# Side-chain replacements in a minibinder against a bacterial carbonic anhydrase

The target is a bacterial carbonic anhydrase.

Target sequence: MAESWQESLKILKDGNLQFLHQKKSKLEHNIEDLQELKEGQNPHAIIICCADSRVSPDIIFNQYIGDLFVIQNAGNVCDTSVLGSVQYALQYLGTPLVVVLGHSLCGAVSAAHKNKQVKGPLKSIVDMIDSHVVATSIDDSIRNHAKQSAEEICKLLEPYESLLEQTVKVLPAYYDICSGEVGWLN

Starting binder sequence: DEHFNALFYMKRAGNQALFQSKQNGKPFDIDFLKSQARRLRRRFSKAENKAFKVFIKALKKTKKANGKPGLVSDKEAERAFKQAVKALEAQ

In silico complex, binder last:
Amino acid sequence: MAESWQESLKILKDGNLQFLHQKKSKLEHNIEDLQELKEGQNPHAIIICCADSRVSPDIIFNQYIGDLFVIQNAGNVCDTSVLGSVQYALQYLGTPLVVVLGHSLCGAVSAAHKNKQVKGPLKSIVDMIDSHVVATSIDDSIRNHAKQSAEEICKLLEPYESLLEQTVKVLPAYYDICSGEVGWLN
Amino acid sequence: DEHFNALFYMKRAGNQALFQSKQNGKPFDIDFLKSQARRLRRRFSKAENKAFKVFIKALKKTKKANGKPGLVSDKEAERAFKQAVKALEAQ
């Protein structure tokens, strides 16, 4: 059967539209359905997003438990553990779509944009964002960070493409926490 | 377009079973496919659930007919999915 990343993307876009139009998530989780997940997971998209408490991909995209493979950290940075998690889902779950989801009012990107000096392990996160900062605005830095991270994922996983059976797409996106809208960045 | 989501999840479930079978060199897992149908039951209309049963039944017949139980080709899976689409369109 045909590659499905375009179809997965349509599911996400339609899900966000449903979220916006209904002014709420329609998810009804039935605890009895969780038993059917013991046969395995079948996520149709990988979402790399910020750990910000205002960002919940299942709610934003109107998806159920088992539909998305979610990777979250402060500032949606694509470090080695993120790349390993992406490769796992691509290679062993056959997931066809990767989304790098930035969001408005991101504290980690704001810190990097403002050139804040940070101490300890947090520095590694801010340093990974620094090269994606642009001078125009924090919002432009947020969008560019998502875009550059998507490009970097493609480049860093290119040597391992022969291990994959499906066509994979990596897309940057931007979530506005005030409106609930996901914009797709090309 | 009315049935896009249901057909997507049916196709996704079938593709995942094929993927796991090829990757592991193991028989096509009908039980996985049935568990996906149960998980998705409340998301689908009665017509869509019936079409998913047609899909599973067609794959089960293909699995038995090949002389090598447990193997399903991409072409056989696509034919089974088309039967589900036709069943849905007939309703």
């Amino acid at each position: 059967m045909a590659e499905s990343w375009q179809e997965s993307l349509k599911i996400l876009k339609d899900g966000n539209l449903q979220f916006l139009h209904q002014k709420k998530s329609k998810l009804e989780h039935n605890i009895e359905d969780l038993q059917e997940l013991k046969e395995g997971q079948n996520p149709h998209a990988i979402i790399i997003c910020c750990a910000d408490s205002r960002v919940s991909p299942d709610i934003i995209f109107n998806q159920y438990i088992g539909d998305l493979f979610v990777i979250q950290n402060a500032g949606n940075v694509c470090d080695t553990s993120v790349l390993g998690s992406v490769q796992y889902a691509l290679q062993y779950l056959g997931t066809p779509l990767v989304v790098v989801l930035g969001h408005s009012l991101c504290g980690a990107v704001s810190a990097a944009h403002k050139n804040k000096q940070v101490k300890g392990p947090l520095k590694s996160i801010v340093d990974m964002i620094d090269s994606h900062v642009v001078a125009t605005s924090i919002d432009d830095s947020i969008r560019n960070h998502a875009k550059q991270s998507a490009e970097e994922i493609c480049k860093l996983l290119e040597p391992y493409e022969s291990l994959l059976e499906q066509t994979v797409k990596v897309l940057p996106a931007y979530y506005d926490i005030c409106s609930g809208e996901v914009g797709w960045l090309n | 377009d009315e049935h896009f989501n249901a057909l997507f999840y049916m196709k996704r479930a079938g593709n995942q079973a094929l993927f796991q079978s090829k990757q592991n060199g193991k028989p096509f897992d009908i039980d996985f496919l049935k568990s996906q149908a149960r998980r998705l039951r409340r998301r689908f209309s009665k017509a869509e659930n019936k079409a998913f049963k047609v899909f599973i039944k067609a794959l089960k017949k293909t699995k038995k007919a090949n002389g090598k139980p447990g193997l399903v080709s991409d072409k056989e899976a696509e034919r089974a999915f088309k039967q589900a689409v036709k069943a849905l369109e007939a309703q």

All structures and binding outcomes described here are computed predictions, and none comes from an experiment.

## Trial 1: R12D

R12D puts aspartate in place of an arginine in the binder's first helix. R12 rests against target N42 and H44, and it hydrogen-bonds to N42 and to the target backbone at P43, L93 and G94.

The replacement is predicted to be strongly deleterious, so the starting design remains the current lead. The variant cannot be placed reliably on the target. Arginine donates hydrogen bonds from the end of a long side chain, which suits backbone carbonyls. Aspartate probably fails because it is short and, when charged, has no side-chain donor.

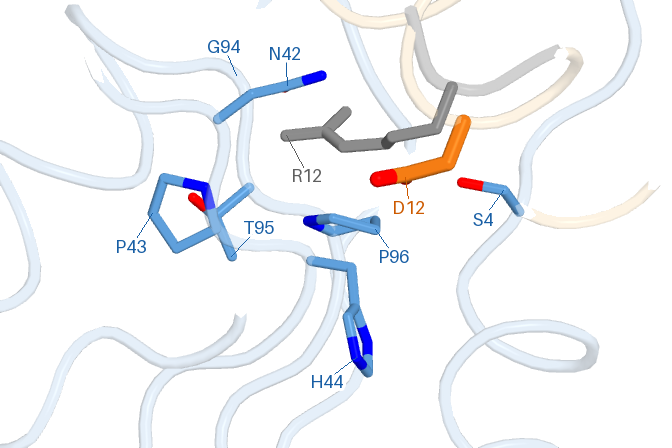
R12D laid onto the earlier design's pose, with the old side chain in gray, the new one in orange and target residues, including N42, P43, H44 and G94, in blue. Only one of the repeated predictions is pictured each time, with dashes for its possible hydrogen bonds; only those that persist from model to model count as bonds in the text.

## Trial 2: R38Y

In the binder's second helix, R38 lies against target E36 and forms a salt bridge with it. R38Y exchanges this charged side chain for a neutral aromatic one.

The predicted effect is negative, and the replacement is dropped. Y38 still touches target E36, but without the salt bridge. Elsewhere, binder K11 loses its salt bridge to target E7, and binder D29 sits close to the similarly charged target E39. Contact with the glutamate seems an incomplete substitute for pairing with its charge.

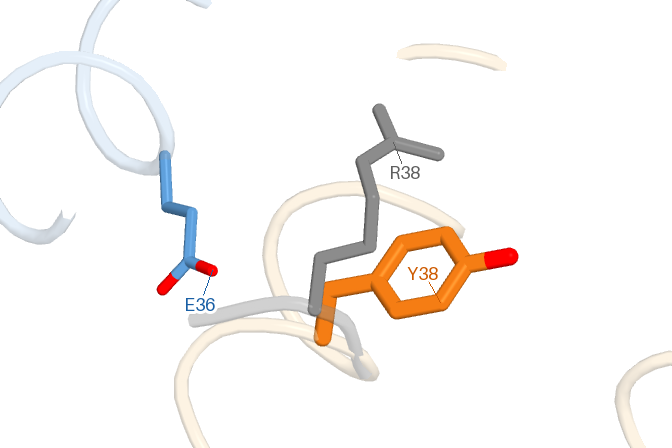
R38Y beside target E36.

## Trial 3: R12E

R12E places glutamate in the first helix, where the binder's arginine touches target N42 and H44 and bonds to the backbone of P43, L93 and G94.

By the model, this variant is far less likely to bind, and the current lead keeps R12. No dependable bound arrangement emerges. Glutamate reaches one carbon farther than aspartate, but it would still present negatively charged oxygens to the target's carbonyl oxygens. The extra length apparently cannot make up for the missing donors.

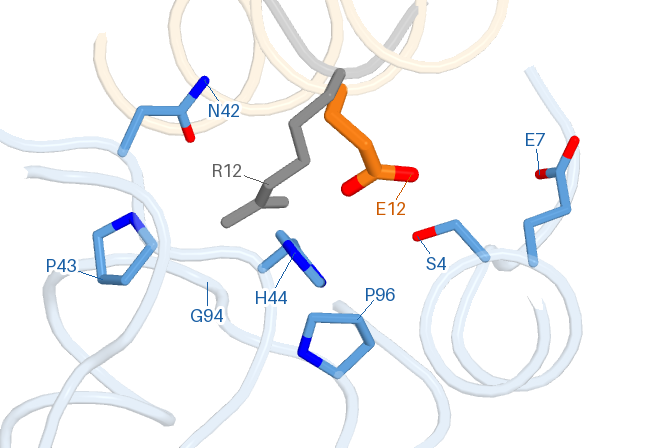
R12E overlaid on the earlier design's pose, among target residues including E7, N42, P43, H44 and G94.

## Trial 4: F8T

The ring of F8, in the binder's first helix, nestles against E7, S8 and I11 of a target helix and H44 of a target loop. F8T substitutes a small, polar, branched side chain.

A large loss is predicted, so F8 stays. T8 reaches target E7 and I11 but not S8 or H44, and binder F4 also loses contact with I11. A new hydrogen bond from binder Q20 to the backbone of target Y92 does not compensate. Threonine probably leaves much of the site unfilled, and it is also less favorable in a helix.

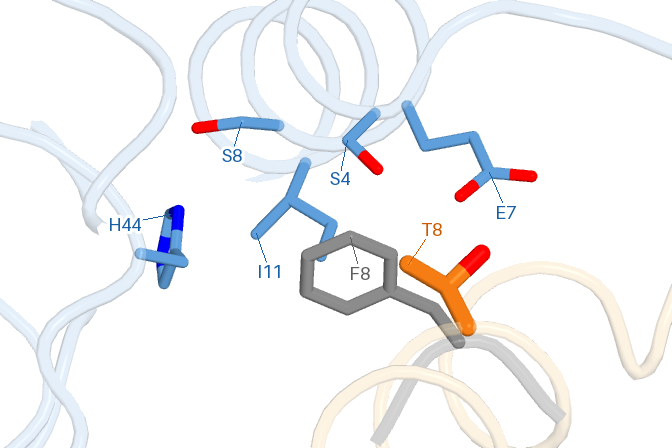
F8T with target S4, E7, S8, I11 and H44.

## Trial 5: R12M

R12M gives the binder a long, flexible, uncharged side chain in place of the arginine that hydrogen-bonds to target N42 and the backbone of P43, L93 and G94.

This change is expected to hurt badly and is not kept. The model finds no convincing position for the binder. Since methionine adds no negative charge, repulsion alone is unlikely to explain the losses at this position. The more likely common cause is removal of arginine's positively charged, hydrogen-bonding guanidinium group.

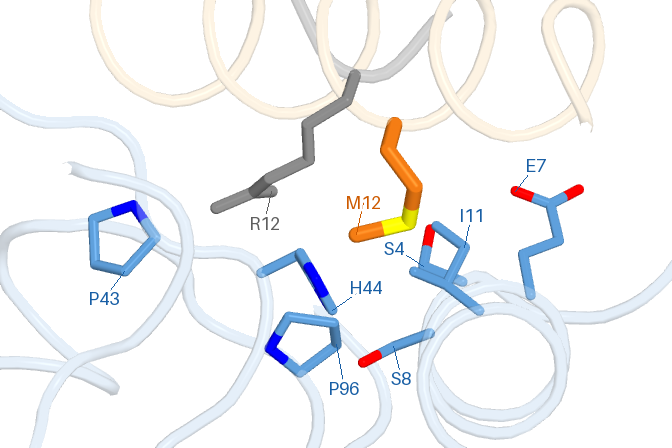
R12M among target residues including E7, I11, P43, H44 and P96.

## Trial 6: Q23L

Binder Q23, toward the end of the first helix, leans on target Y92. Q23L trades its polar amide for a nonpolar side chain of similar size.

The replacement is predicted to be beneficial, and this variant becomes the current lead. L23 keeps the contact with target Y92. Hydrogen bonds appear from binder N15 to target E3 and from binder Q20 to the Y92 backbone, although binder D29 now lies near target E39. Leucine plausibly suits the tyrosine ring better, covering it without the cost of stripping water from an amide.

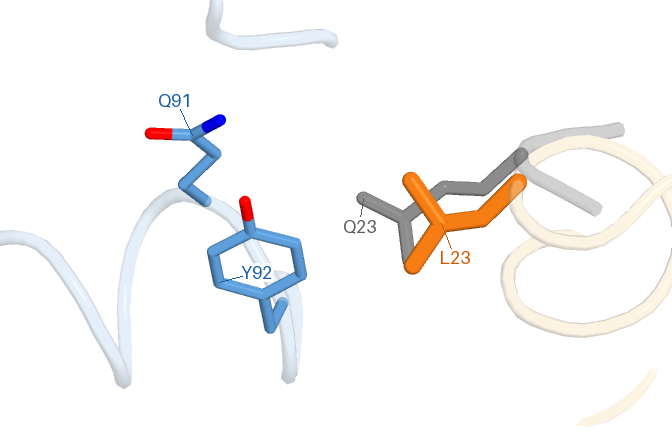
Q23L next to target Q91 and Y92.

## Trial 7: R12L

In the current lead, binder R12 forms a salt bridge with target E3 in addition to its hydrogen bonds to N42 and the backbone of P43, L93 and G94. R12L introduces a hydrophobic residue that favors helices.

The predicted effect is strongly negative, leaving the current lead unchanged. The bound arrangement is too uncertain to assign contacts. As with methionine, a side chain well suited to the helix appears insufficient when it cannot supply arginine's polar interactions.

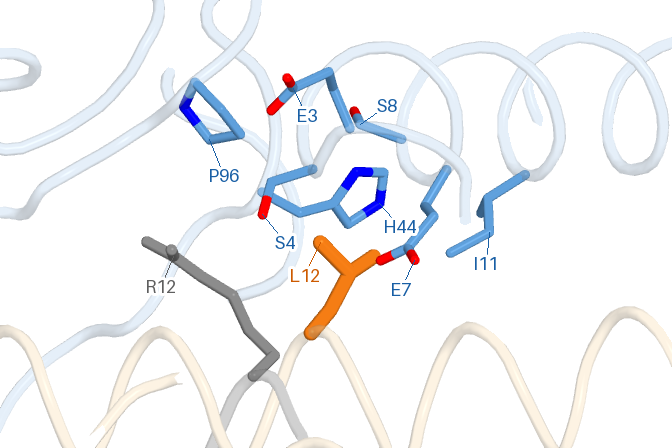
R12L with target residues including E3, E7, H44 and P96.

## Trial 8: D29S

D29 sits in a binder loop, with its negative charge near that of target E39. D29S replaces it with a small, neutral, polar residue.

The change is predicted to be neutral, and the current lead retains D29. S29 removes the pairing of like charges but makes no lasting contact with the target. The repulsion may have cost little in the first place, since water can screen charges and a loop can shift to separate them.

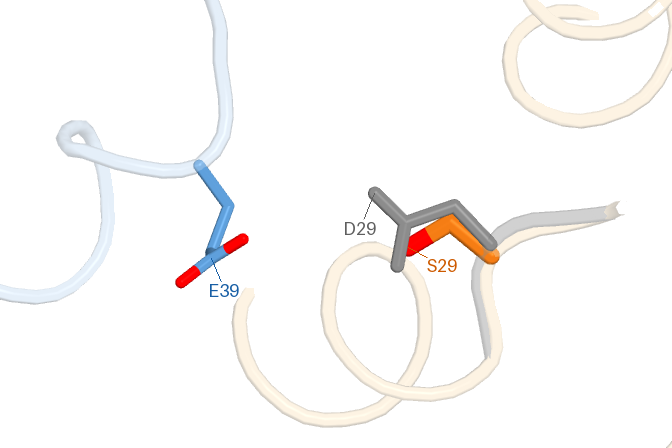
D29S and target E39.

## Trial 9: F19S

F19S shrinks a large aromatic residue in the binder's first helix to serine. F19 spreads across target Q91, Y92, L93, G94 and E165.

The model makes this variant much less likely to bind, and it is set aside. S19 only grazes target Q91 and E165. Farther along the helix, binder F4 loses its contacts with target E7, K10 and I11. The likely explanation is that position 19 needs enough nonpolar bulk to cover its patch, and that without it the whole helix sits differently.

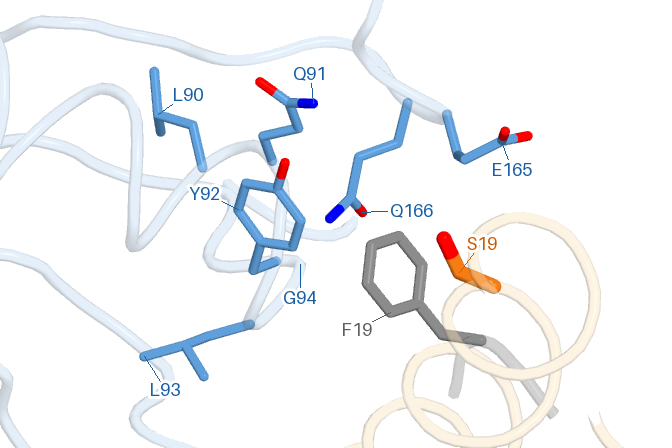
F19S with target residues including Q91, Y92, L93, G94 and E165.

## Trial 10: F8L

F8L keeps binder position 8 hydrophobic while removing the ring that contacts target E7, S8, I11 and H44.

The result is a predicted loss, so the current lead keeps F8. Like threonine, L8 touches only target E7 and I11. Binder Y9 also parts from target H44, and binder R12 loses its hydrogen bond to the backbone of target L93. The penalty is milder than with threonine, which suggests that nonpolar bulk helps but that the broad ring spans the site best.

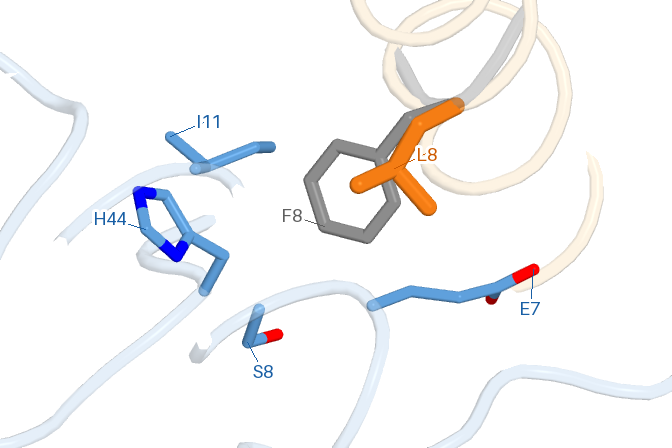
F8L against target E7, S8, I11 and H44.

## Trial 11: A13L

A13, in the binder's first helix, makes only glancing contact with target N42. A13L enlarges its methyl group into a branched hydrocarbon.

The replacement is predicted to be deleterious and is not carried forward. L13 still only brushes target N42. Some contacts appear elsewhere, but the neighboring binder R12 loses its packing against N42 and its hydrogen bond to the backbone of target L93. Nonpolar bulk may disturb the arginine while offering nothing to the polar asparagine.

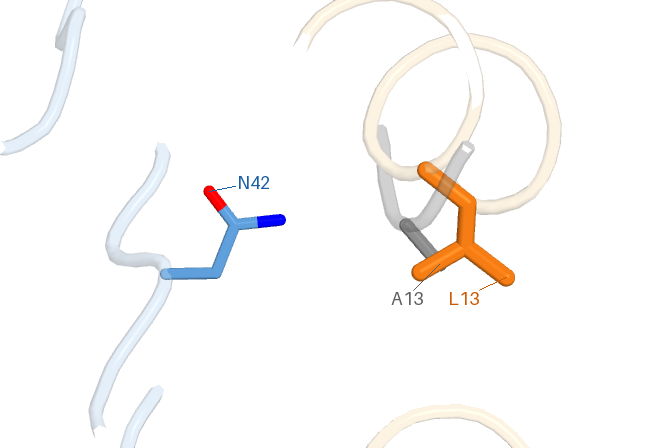
A13L near target N42.

## Trial 12: F19L

F19L substitutes a smaller, aliphatic side chain for the binder ring that lies over target Q91, Y92, L93, G94 and E165.

A gain is predicted, and the variant, carrying both Q23L and F19L, becomes the current lead. L19 confines its contacts to target Y92 and L93. Binder Q16 now rests against L93 instead of hydrogen-bonding to its backbone. Taken with the serine result, this suggests that the site needs a hydrophobic group and accommodates leucine more comfortably than a rigid ring. A wider spread of contacts need not mean a better fit.

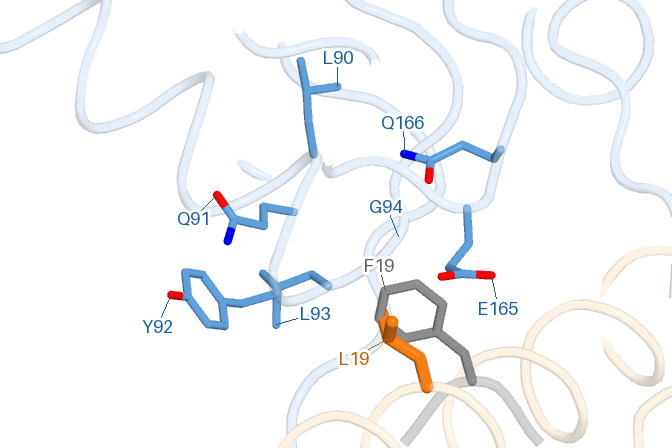
F19L among target residues including Q91, Y92, L93, G94 and E165.

## Trial 13: A13E

A13E introduces a flexible, acidic side chain where the binder's alanine just skims target N42.

The predicted effect is neutral, and A13 remains in the current lead. E13 lies against target N42 and hydrogen-bonds to it, while binder Q16 loses contact with target L93 and binder F32 with target G40. A polar residue seems better tolerated here than leucine, but the new bond may be offset by those losses or by the cost of partly burying a charge.

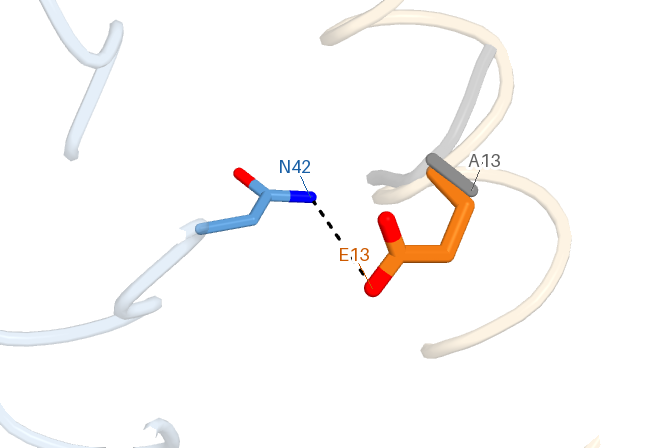
A13E alongside target N42.

## Trial 14: F8E

Binder F8 covers target E7, S8, I11 and H44 in the current lead. F8E exchanges its ring for a negatively charged side chain.

The replacement is expected to hurt severely and is discarded. The model settles on no trustworthy complex. Glutamate would bring a charge against the nonpolar target I11 and close to the acidic E7, probably adding to the loss of ring packing seen with threonine and leucine.

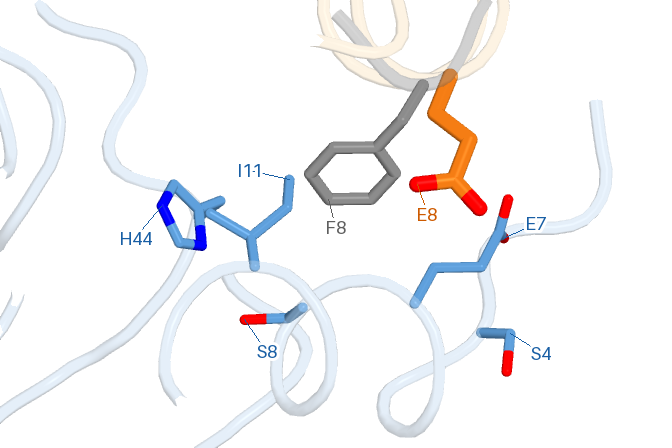
F8E superimposed on the earlier design's pose, with target S4, E7, S8, I11 and H44.

## Trial 15: L23F

L23F places an aromatic ring in the binder's first helix, where leucine rests on target Y92.

By the model, the variant is less likely to bind, so L23 stays. F23 still contacts target Y92, but binder Q16 loses a hydrogen bond to the backbone of target Q41. The contacts at position 23 do not explain the difference. The larger ring may fit the tyrosine less well and nudge the helix.

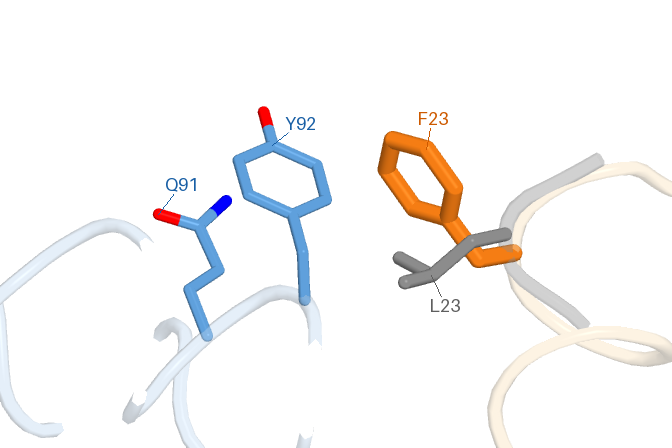
L23F beside target Q91 and Y92.

## Trial 16: R38N

R38N puts a short, neutral amide in the binder's second helix, replacing the arginine that both touches target E36 and pairs with its charge.

The predicted loss is large, and the current lead stands. N38 touches target E36 without a salt bridge. Hydrogen bonds also vanish between binder K11 and the backbone of target A2, and between binder N15 and target E3. Loss of the positive charge probably underlies both results at this position, with asparagine perhaps faring worse than tyrosine because it offers less surface and favors helices less.

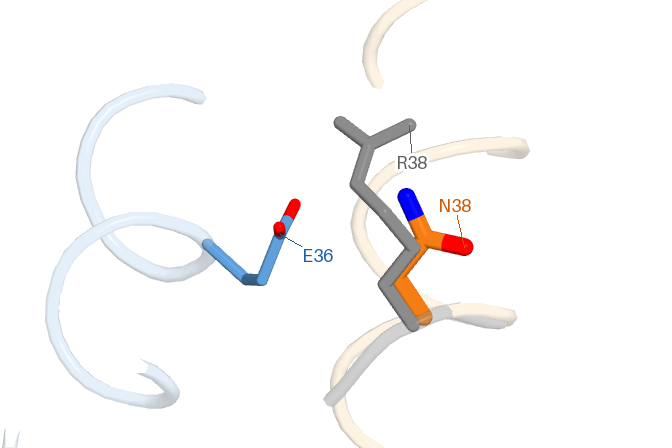
R38N next to target E36.

## The final design

The best design overall carries F19L and Q23L and is predicted to be far more likely to bind than the starting design.

Final binder sequence: DEHFNALFYMKRAGNQALLQSKLNGKPFDIDFLKSQARRLRRRFSKAENKAFKVFIKALKKTKKANGKPGLVSDKEAERAFKQAVKALEAQ

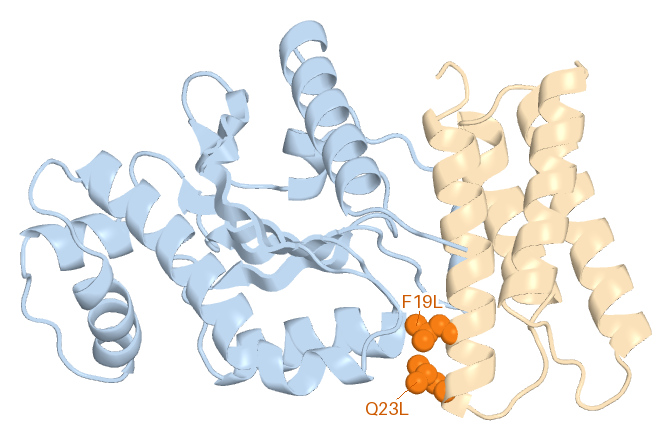
The whole final complex, with the target in pale blue, the binder in pale orange and the side chains that differ from the start as orange spheres.

## What this target wants from a binder

The predictions favor a first helix anchored by F8 and R12. Binder position 8 does best with a broad aromatic ring spanning target E7, S8, I11 and H44, and smaller or acidic residues weaken predicted binding. Position 12 calls for arginine, which hydrogen-bonds to target N42 and the nearby backbone. None of the acidic or hydrophobic alternatives tried comes close.

Against target Y92 and L93, the model prefers medium-sized hydrophobic side chains, with leucine at binder positions 19 and 23. Phenylalanine is less favorable at both, as is glutamine at 23, and serine at 19 is much worse. On the second helix, the predictions favor keeping the positive charge of R38 opposite target E36.

At the margins, neither removing the charge of binder D29 nor adding a hydrogen bond from position 13 brings a predicted gain, and leucine at 13 is best avoided.